Exploring a nanobody's interface with a DUF7683 protein

The target is a DUF7683 domain-containing protein from Streptomyces.

Target sequence, possibly a single domain of the protein: MGSTHYTVTAYPKDSDFPAGETELTDADPAFLAGLFGIPVERFVDVYPMDAGHMAVLERTAGLAFDPAVYDYFLEVTAG

Starting nanobody, numbered sequentially rather than by an antibody scheme: EVQLVESGGGVVQPGGSLRLSCVASRIPISLYRLAWYRQTPGNQRDWLATIFIGGATRYADSVKGRFTVSRDNAKNTVYLQMNSLRPEDTALYYCRDSVRDYWGQGTLVTVSS

This is the structural model for those sequences.
């Protein structure tokens, strides 16, 4: 099986083009899936992030979010 | 080659509704990240909405609550449902394959009394 990648992608409010991407290289897949309320074996998609998701990842992964400027998604990809 | 064909444009009164279609060829629509854009003469194309491969959606603030994007895999089609139309929504509407940067030819929507 290929490896799974978890990326936080920032989209400007008025654009379909991402402004930035941050890969979560140290993230526990079960933790992330639980945060989004999805069984880890089905956690293979693109998920919108809300304020709760952002607060958790700020604390646990040291990420910074500016939701007034960007929409954020967690993108899960497998090789 | 990939082709995207928009349809469903027409003339409608303010407050009316239209549903636009974007039909894809060669690749199942479920493998596309598709976006809707619109353009008035002399202006840049404005992004409106995106449907991601897994079905999540995102909308520009100007259309949020009025426009809905959806997908029908059996028909290989993405739709843009436009409600509560205003004269300002008059434009040429395009769908775009965001991954491969392909555009359709557009379908004209005119909102006029």
């Amino acid at each position: 099986m290929g490896s799974t990648h978890y990326t936080v992608t920032a989209y400007p409010k008025d654009s379909d083009f991402p402004a930035g991407e941050t890969e979560l290289t140290d993230a526990d897949p079960a933790f992330l899936a639980g945060l989004f309320g999805i069984p880890v074996e089905r956690f293979v998609d693109v998920y919108p992030m809300d304020a709760g998701h952002m607060a958790v990842l700020e604390r646990t992964a040291g990420l910074a979010f500016d939701p007034a400027v960007y929409d954020y998604f967690l993108e899960v990809t497998a090789g | 080659e990939v082709q995207l064909v928009e349809s469903g444009g027409g003339v409608v009164q303010p407050g009316g509704s239209l549903r636009l279609s974007c039909v894809a060829s060669r690749i199942p629509i479920s493998l596309y990240r598709l976006a809707w854009y619109r353009q008035t003469p002399g202006n840049q194309r404005d992004w409106l909405a995106t449907i991601f491969i897994g079905g999540a959606t995102r909308y520009a603030d100007s259309v949020k609550g009025r426009f809905t994007v959806s997908r029908d895999n059996a028909k290989n089609t993405v739709y843009l449902q436009m409600n509560s139309l205003r004269p300002e929504d008059t434009a040429l509407y395009y769908c775009r394959d965001s991954v491969r940067d392909y555009w359709g030819q557009g379908t004209l929507v005119t909102v006029s009394s």

Every structure and every verdict on binding here comes from computer prediction, not measurement.

Is G54R a gain, a loss or a wash for the starting binder?

Result: a large predicted loss. Gly54, in the binder's CDR2 loop, only grazes target Asp45, and with arginine there the model finds no reliable binding arrangement. A positive charge near an aspartate looks attractive, but this spot may need glycine's small size or backbone freedom. The starting design remains the incumbent, the best so far.

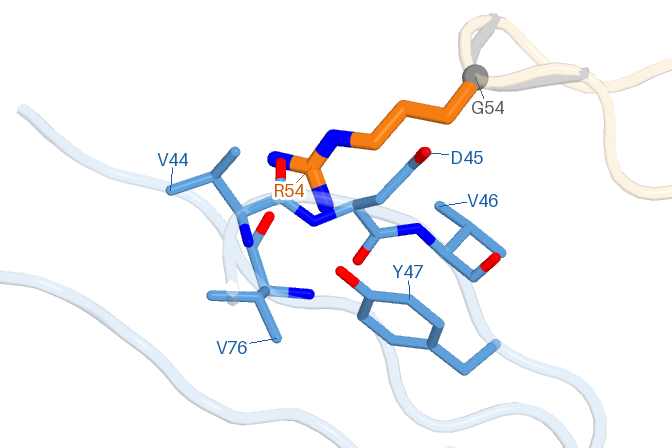
G54R overlaid on the earlier pose, with the old residue gray, the new one orange and target Val44, Asp45, Val46, Tyr47 and Val76 blue. Only one of the repeated predictions is pictured each time, with dashes for its possible hydrogen bonds; the text counts only contacts that most of the models share.

Would R33I+S98K be a step backward?

Result: yes, predicted binding worsens sharply. In the incumbent, Arg33 in CDR1 hydrogen-bonds to target Tyr11 and forms a salt bridge with target Glu75, while Ser98 in CDR3 hydrogen-bonds to target Asp16. The variant cannot be placed with confidence. Isoleucine cannot supply arginine's polar contacts, though either replacement could be responsible.

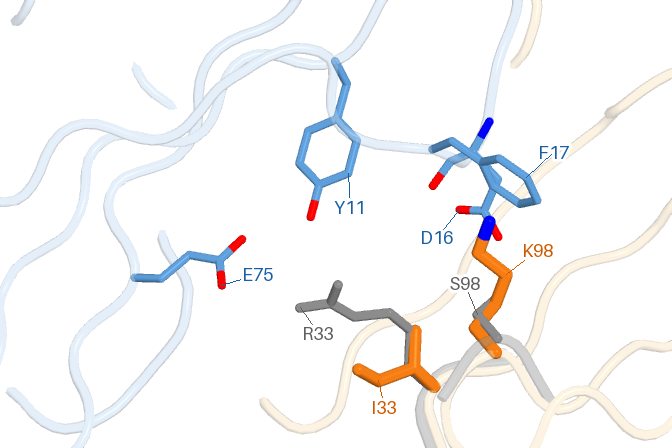
R33I+S98K overlaid on the earlier pose, with target Tyr11, Asp16, Phe17 and Glu75.

What happens to binding if we go with R33S alone?

Result: it is predicted to get much weaker, and no convincing complex forms. This isolates the binder's Arg33. Serine is polar but uncharged, and probably too short to reach target Tyr11 and Glu75.

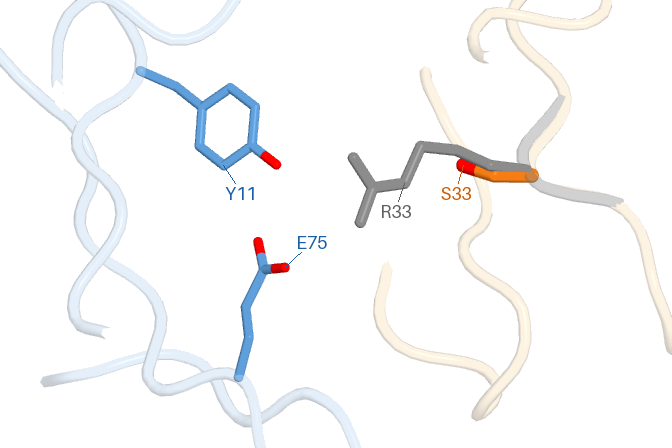
R33S overlaid on the earlier pose, with target Tyr11 and Glu75.

A quick check on G54S: gain, loss or wash?

Result: a large computed loss. Even a small side chain near target Asp45 leaves the docking uncertain. That strengthens the suspicion that CDR2 needs a very close fit here, or a backbone bend that glycine adopts most easily.

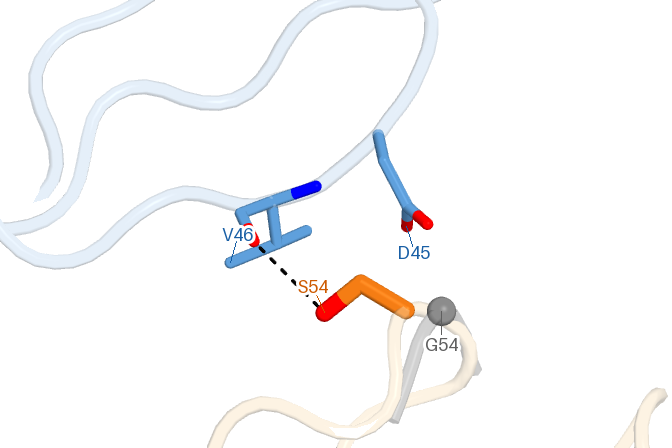
G54S beside target Asp45 and Val46.

Would R58E set this binder back?

Result: yes, modelled binding is far worse. Arg58 in CDR2 rests against target Tyr11, Asp71 and Phe73, hydrogen-bonds to the backbone of target Pro12 and Ser15, and pairs its charge with Asp71. The glutamate variant has no dependable pose, plausibly because it turns that attraction into repulsion.

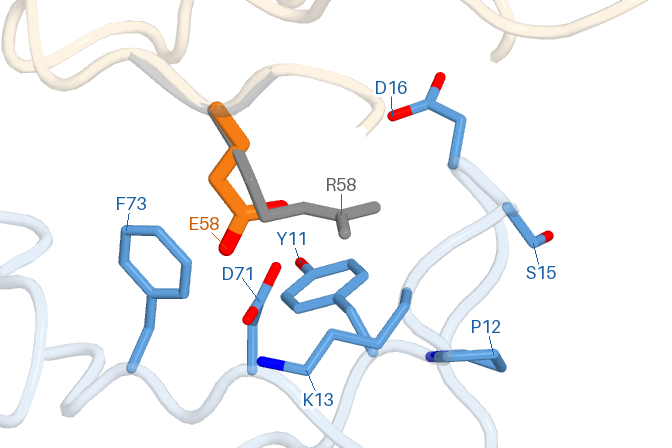
R58E overlaid on the earlier pose, with target residues including Tyr11, Pro12, Ser15, Asp71 and Phe73.

What does I53P+V99T do to binding?

Result: it improves in the prediction, and this variant becomes the incumbent. Neither original residue holds a steady target contact. Pro53 in CDR2 now brushes target Asp45, while Thr99 in CDR3 still makes no lasting contact. Elsewhere, binder Arg33 trades its hydrogen bond to target Tyr11 for a salt bridge with target Asp16 and a hydrogen bond to that residue's backbone. Proline may favor a useful loop shape, but the two replacements cannot be credited separately.

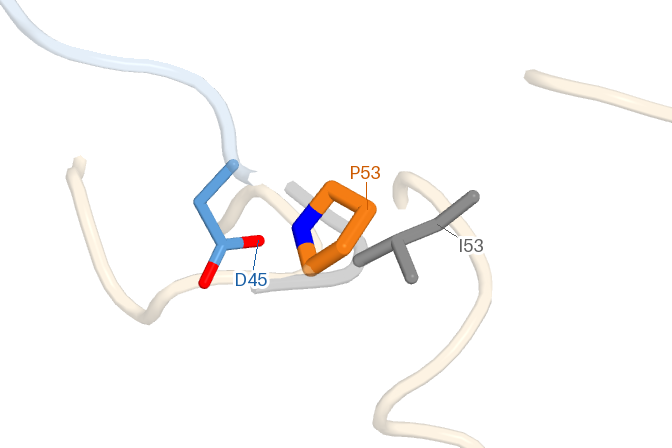
I53P beside target Asp45.

Is A35L a gain, a loss or a wash?

Result: a heavy predicted loss. Ala35 in CDR1 lies just within reach of target Asp16, and with leucine the binder no longer docks convincingly. A larger, greasy side chain may crowd the polar groups around that aspartate.

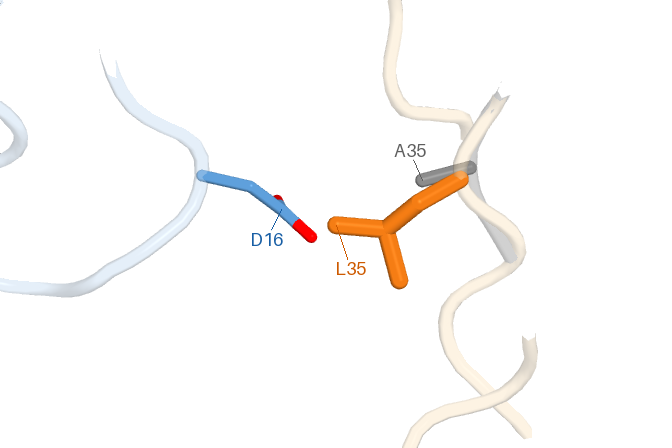
A35L overlaid on the earlier pose, with target Asp16.

Would P53I+R58K be a step backward?

Result: yes, computed binding worsens. The binder's restored Ile53 skims target Asp45 and Val46. Its Lys58 keeps arginine's partners and adds a hydrogen bond to the backbone of target Lys13. Around target Asp16, binder Arg33 and Thr50 lose their bonds and binder Tyr37 gains one, while Arg33 bonds to target Tyr11 again. The thinner network at Asp16 may explain the decline.

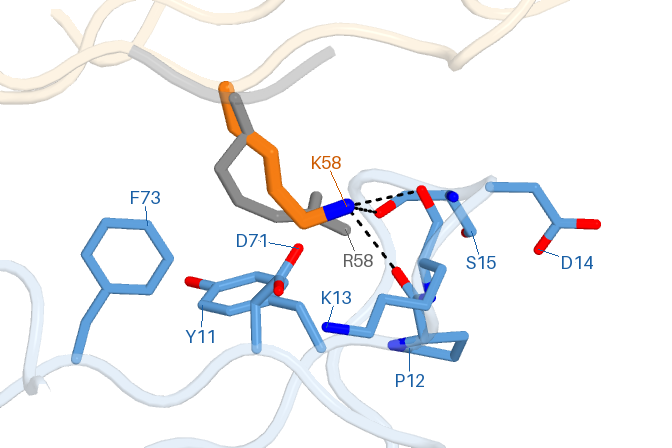
R58K with target residues including Tyr11, Lys13, Asp71 and Phe73.

What happens to binding with S30R?

Result: it is predicted to improve greatly. Ser30 in CDR1 has no steady partner, whereas arginine reaches target Asp45 and forms a salt bridge. Binder Pro53 also settles against target Val46, and their backbones share a hydrogen bond. The new charge pair may help seat CDR2 against this target strand. Arg30 joins Pro53 and Thr99 in the incumbent.

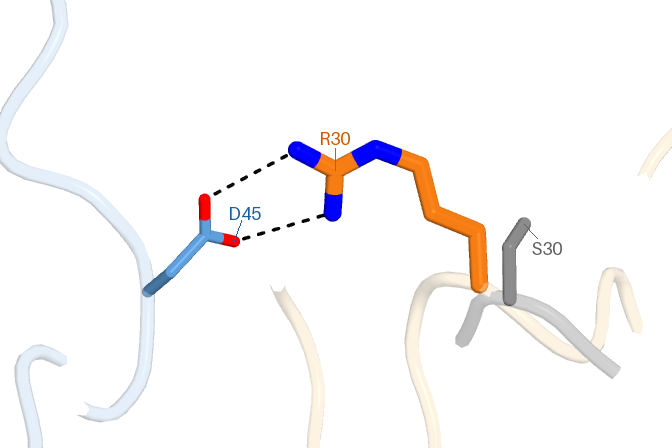
S30R beside target Asp45.

A quick check on R30Y+F52Q: gain, loss or wash?

Result: a large modelled loss. Binder Tyr30 gives up the salt bridge to target Asp45. In CDR2, Phe52 lies against target Tyr11, Val46 and Phe73, but glutamine keeps only Phe73, and its polar tip probably suits this hydrophobic patch poorly. Binder Pro53 also loses its backbone bond to target Val46. A new hydrogen bond from binder Tyr37 to target Asp16 evidently cannot cover the combined cost.

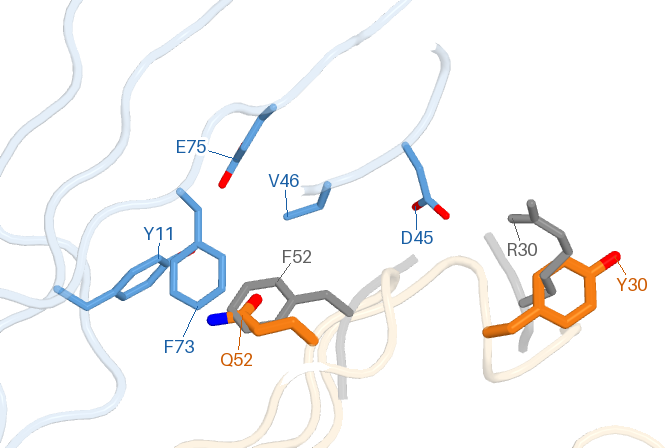
R30Y+F52Q with target Tyr11, Asp45, Val46, Phe73 and Glu75.

Would R33K+A56L move the binder backward?

Result: yes, a long way in the prediction, with no trustworthy complex. The incumbent's Arg33 leans on target Tyr11 and holds target Asp16 by both side chain and backbone. Its Ala56, in CDR2, lightly meets target Val46, Pro48 and Phe73. Lysine keeps the charge but lacks arginine's broad hydrogen-bonding tip, and leucine may not fit. Either could matter.

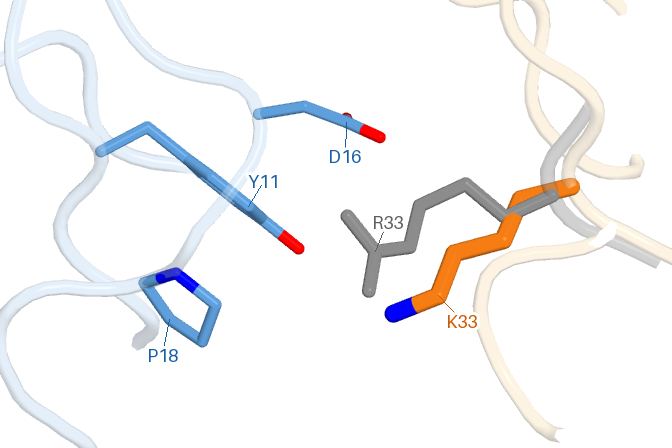
R33K overlaid on the earlier pose, with target Tyr11, Asp16 and Pro18.

How does binding respond to P53Y+Y59I?

Result: it is expected to get much weaker. Both sites are in CDR2, where Pro53 nestles against target Val46 and Tyr59 only grazes target Lys13. The variant's placement is too uncertain to show which replacement does the harm.

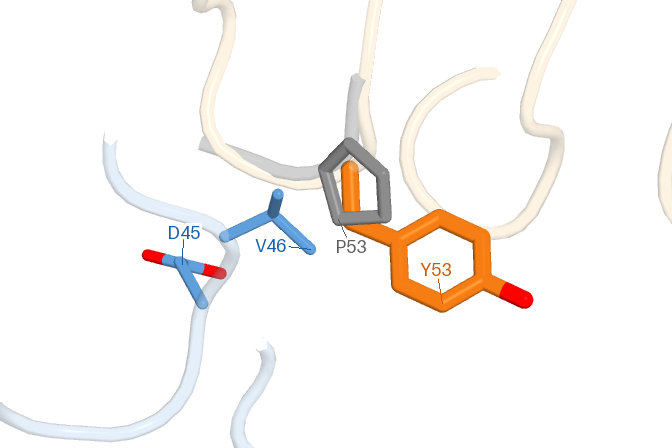
P53Y overlaid on the earlier pose, with target Asp45 and Val46.

Is R58K on its own a gain, a loss or a wash?

Result: a predicted wash, so the incumbent keeps Arg58. Lysine preserves the salt bridge to target Asp71, the aromatic packing and the backbone hydrogen bonds, adding one to target Lys13. Binder Arg30 and Arg33 lose their salt bridges, while binder Tyr37 engages target Asp16. A long, positive side chain seems sufficient here. That points toward P53I as the trouble in P53I+R58K, although that variant lacks Arg30, so the comparison is imperfect.

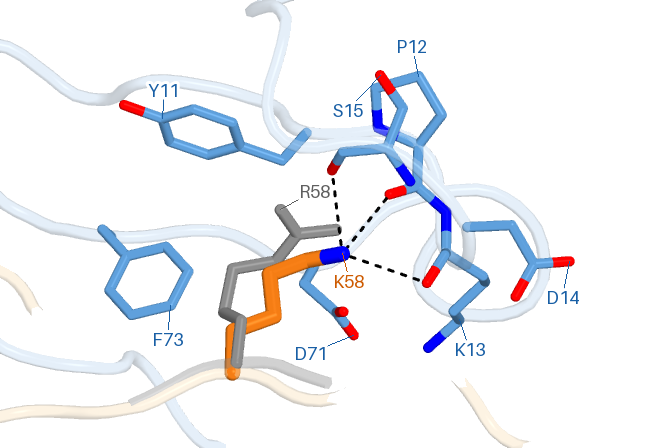
R58K with target residues including Pro12, Lys13, Ser15, Asp71 and Phe73.

Would P53K be a step backward?

Result: no, the prediction is more like standing still. In place of proline's contacts with target Val46, lysine lies along target Asp45 and hydrogen-bonds to the backbone of target Val44 and Val76. Binder Arg33 regains its bond to target Tyr11, but target Asp16 loses its packing with binder Thr50 and its salt bridge with binder Arg96. The trades appear to cancel, and Pro53 stays.

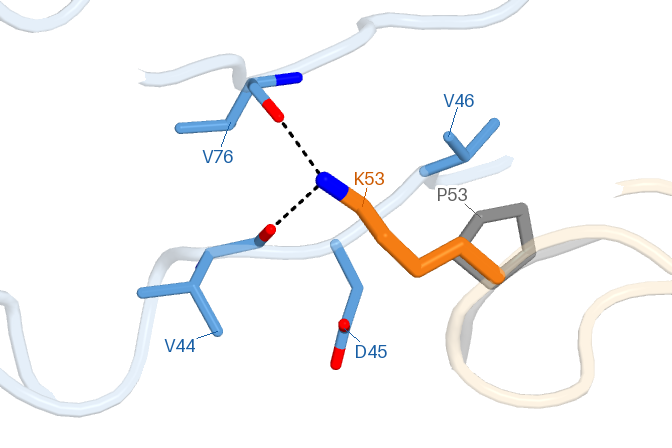
P53K with target Val44, Asp45, Val46 and Val76.

What happens if we go with A35G+G54L?

Result: computed binding gets far weaker, with no credible docking. Binder Ala35 and Gly54 make only glancing contact with target Asp16 and Asp45, respectively. The outcome fits the earlier sensitivity of Gly54, though removing alanine's methyl group may also contribute.

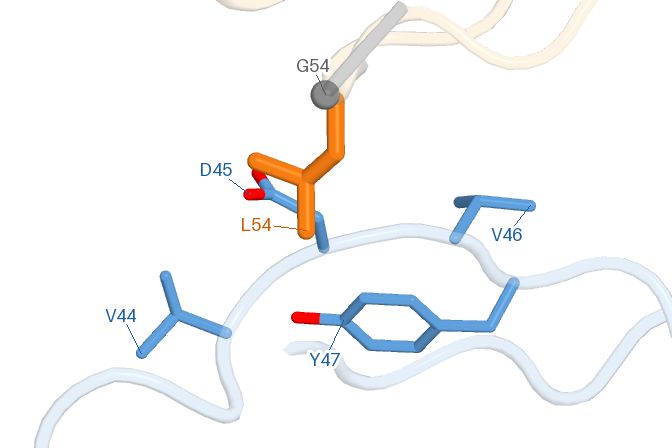
G54L overlaid on the earlier pose, with target Val44, Asp45, Val46 and Tyr47.

A quick check on R100D: gain, loss or wash?

Result: a predicted gain, and Asp100 enters the incumbent. Neither arginine nor aspartate at this CDR3 position steadily touches the target, so the contacts do not explain the improvement. Reversing the charge might influence the binder's own loop shape, but that is conjecture.

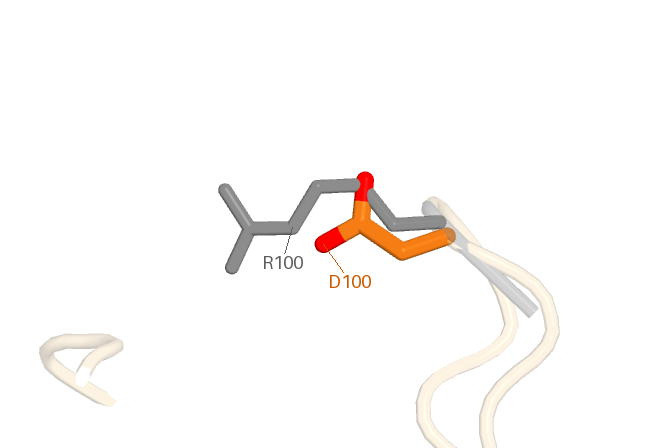
R100D, with no target residue close enough to draw.

Would F52Y+G54A set the binder back?

Result: yes, modelled binding falls steeply and the pose becomes unreliable. Tyrosine adds a hydroxyl where binder Phe52 meets target Tyr11, Val46 and Phe73, and alanine adds a methyl near target Asp45. Given the other Gly54 variants, alanine alone might account for this, so tyrosine's own effect is unresolved.

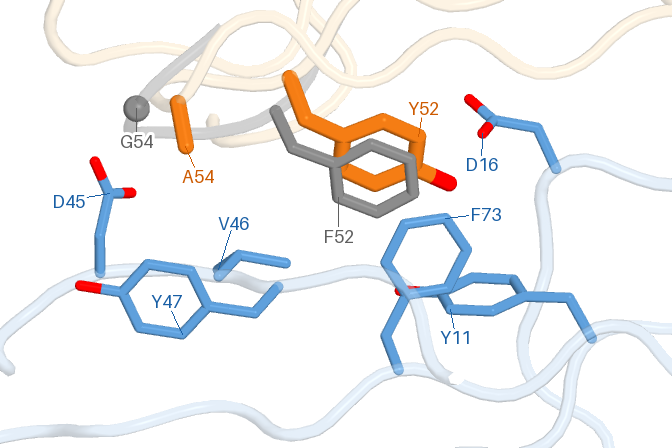
F52Y+G54A with target residues including Tyr11, Asp45, Val46 and Phe73.

What does F52P do to binding?

Result: it is predicted to weaken greatly, leaving no well-defined complex. Proline removes the binder's aromatic ring from target Tyr11, Val46 and Phe73, and may also distort the CDR2 backbone. The incumbent stands.

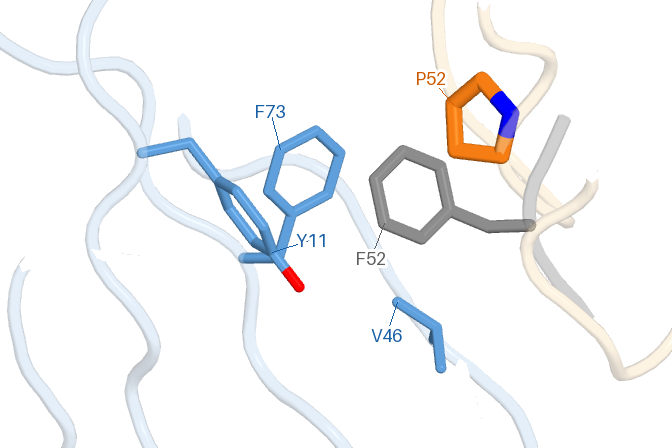
F52P with target Tyr11, Val46 and Phe73.

The best design overall carries S30R+I53P+V99T+R100D. It is predicted to bind far better than the start, with a confidently modelled interface.

Final sequence: EVQLVESGGGVVQPGGSLRLSCVASRIPIRLYRLAWYRQTPGNQRDWLATIFPGGATRYADSVKGRFTVSRDNAKNTVYLQMNSLRPEDTALYYCRDSTDDYWGQGTLVTVSS

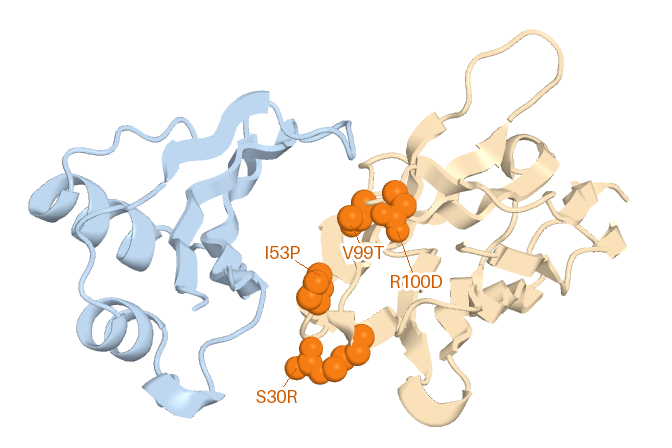
The whole final complex, with the target pale blue, the binder pale orange and the side chains that differ from the start as orange spheres.

The predictions favor a binder that meets this target's aspartates with long, positive side chains. Target Asp16 is the hub, taking salt bridges from binder Arg33 and Arg96 and hydrogen bonds from binder Thr50 and Ser98. Binder Arg30 pairs with target Asp45, and binder Arg58 with target Asp71, where lysine does about as well.

They also favor close packing around those charges. The binder's aromatic Phe52 covers target Tyr11, Val46 and Phe73, its framework Trp47 lies along the target loop from Asp14 to Asp16, and its small Ala56 sits against target Pro48. Binder position 53 can be proline against target Val46, or lysine making different contacts. Away from the contact surface, aspartate is preferred to arginine at binder position 100.

In the binder, the predictions argue against replacing Gly54, swapping Ala35 for something as bulky as leucine, shortening Arg33, removing the ring of Phe52 or putting a negative charge at position 58. Gly54 and Ala35 hardly touch the target, yet the predictions favor keeping both small.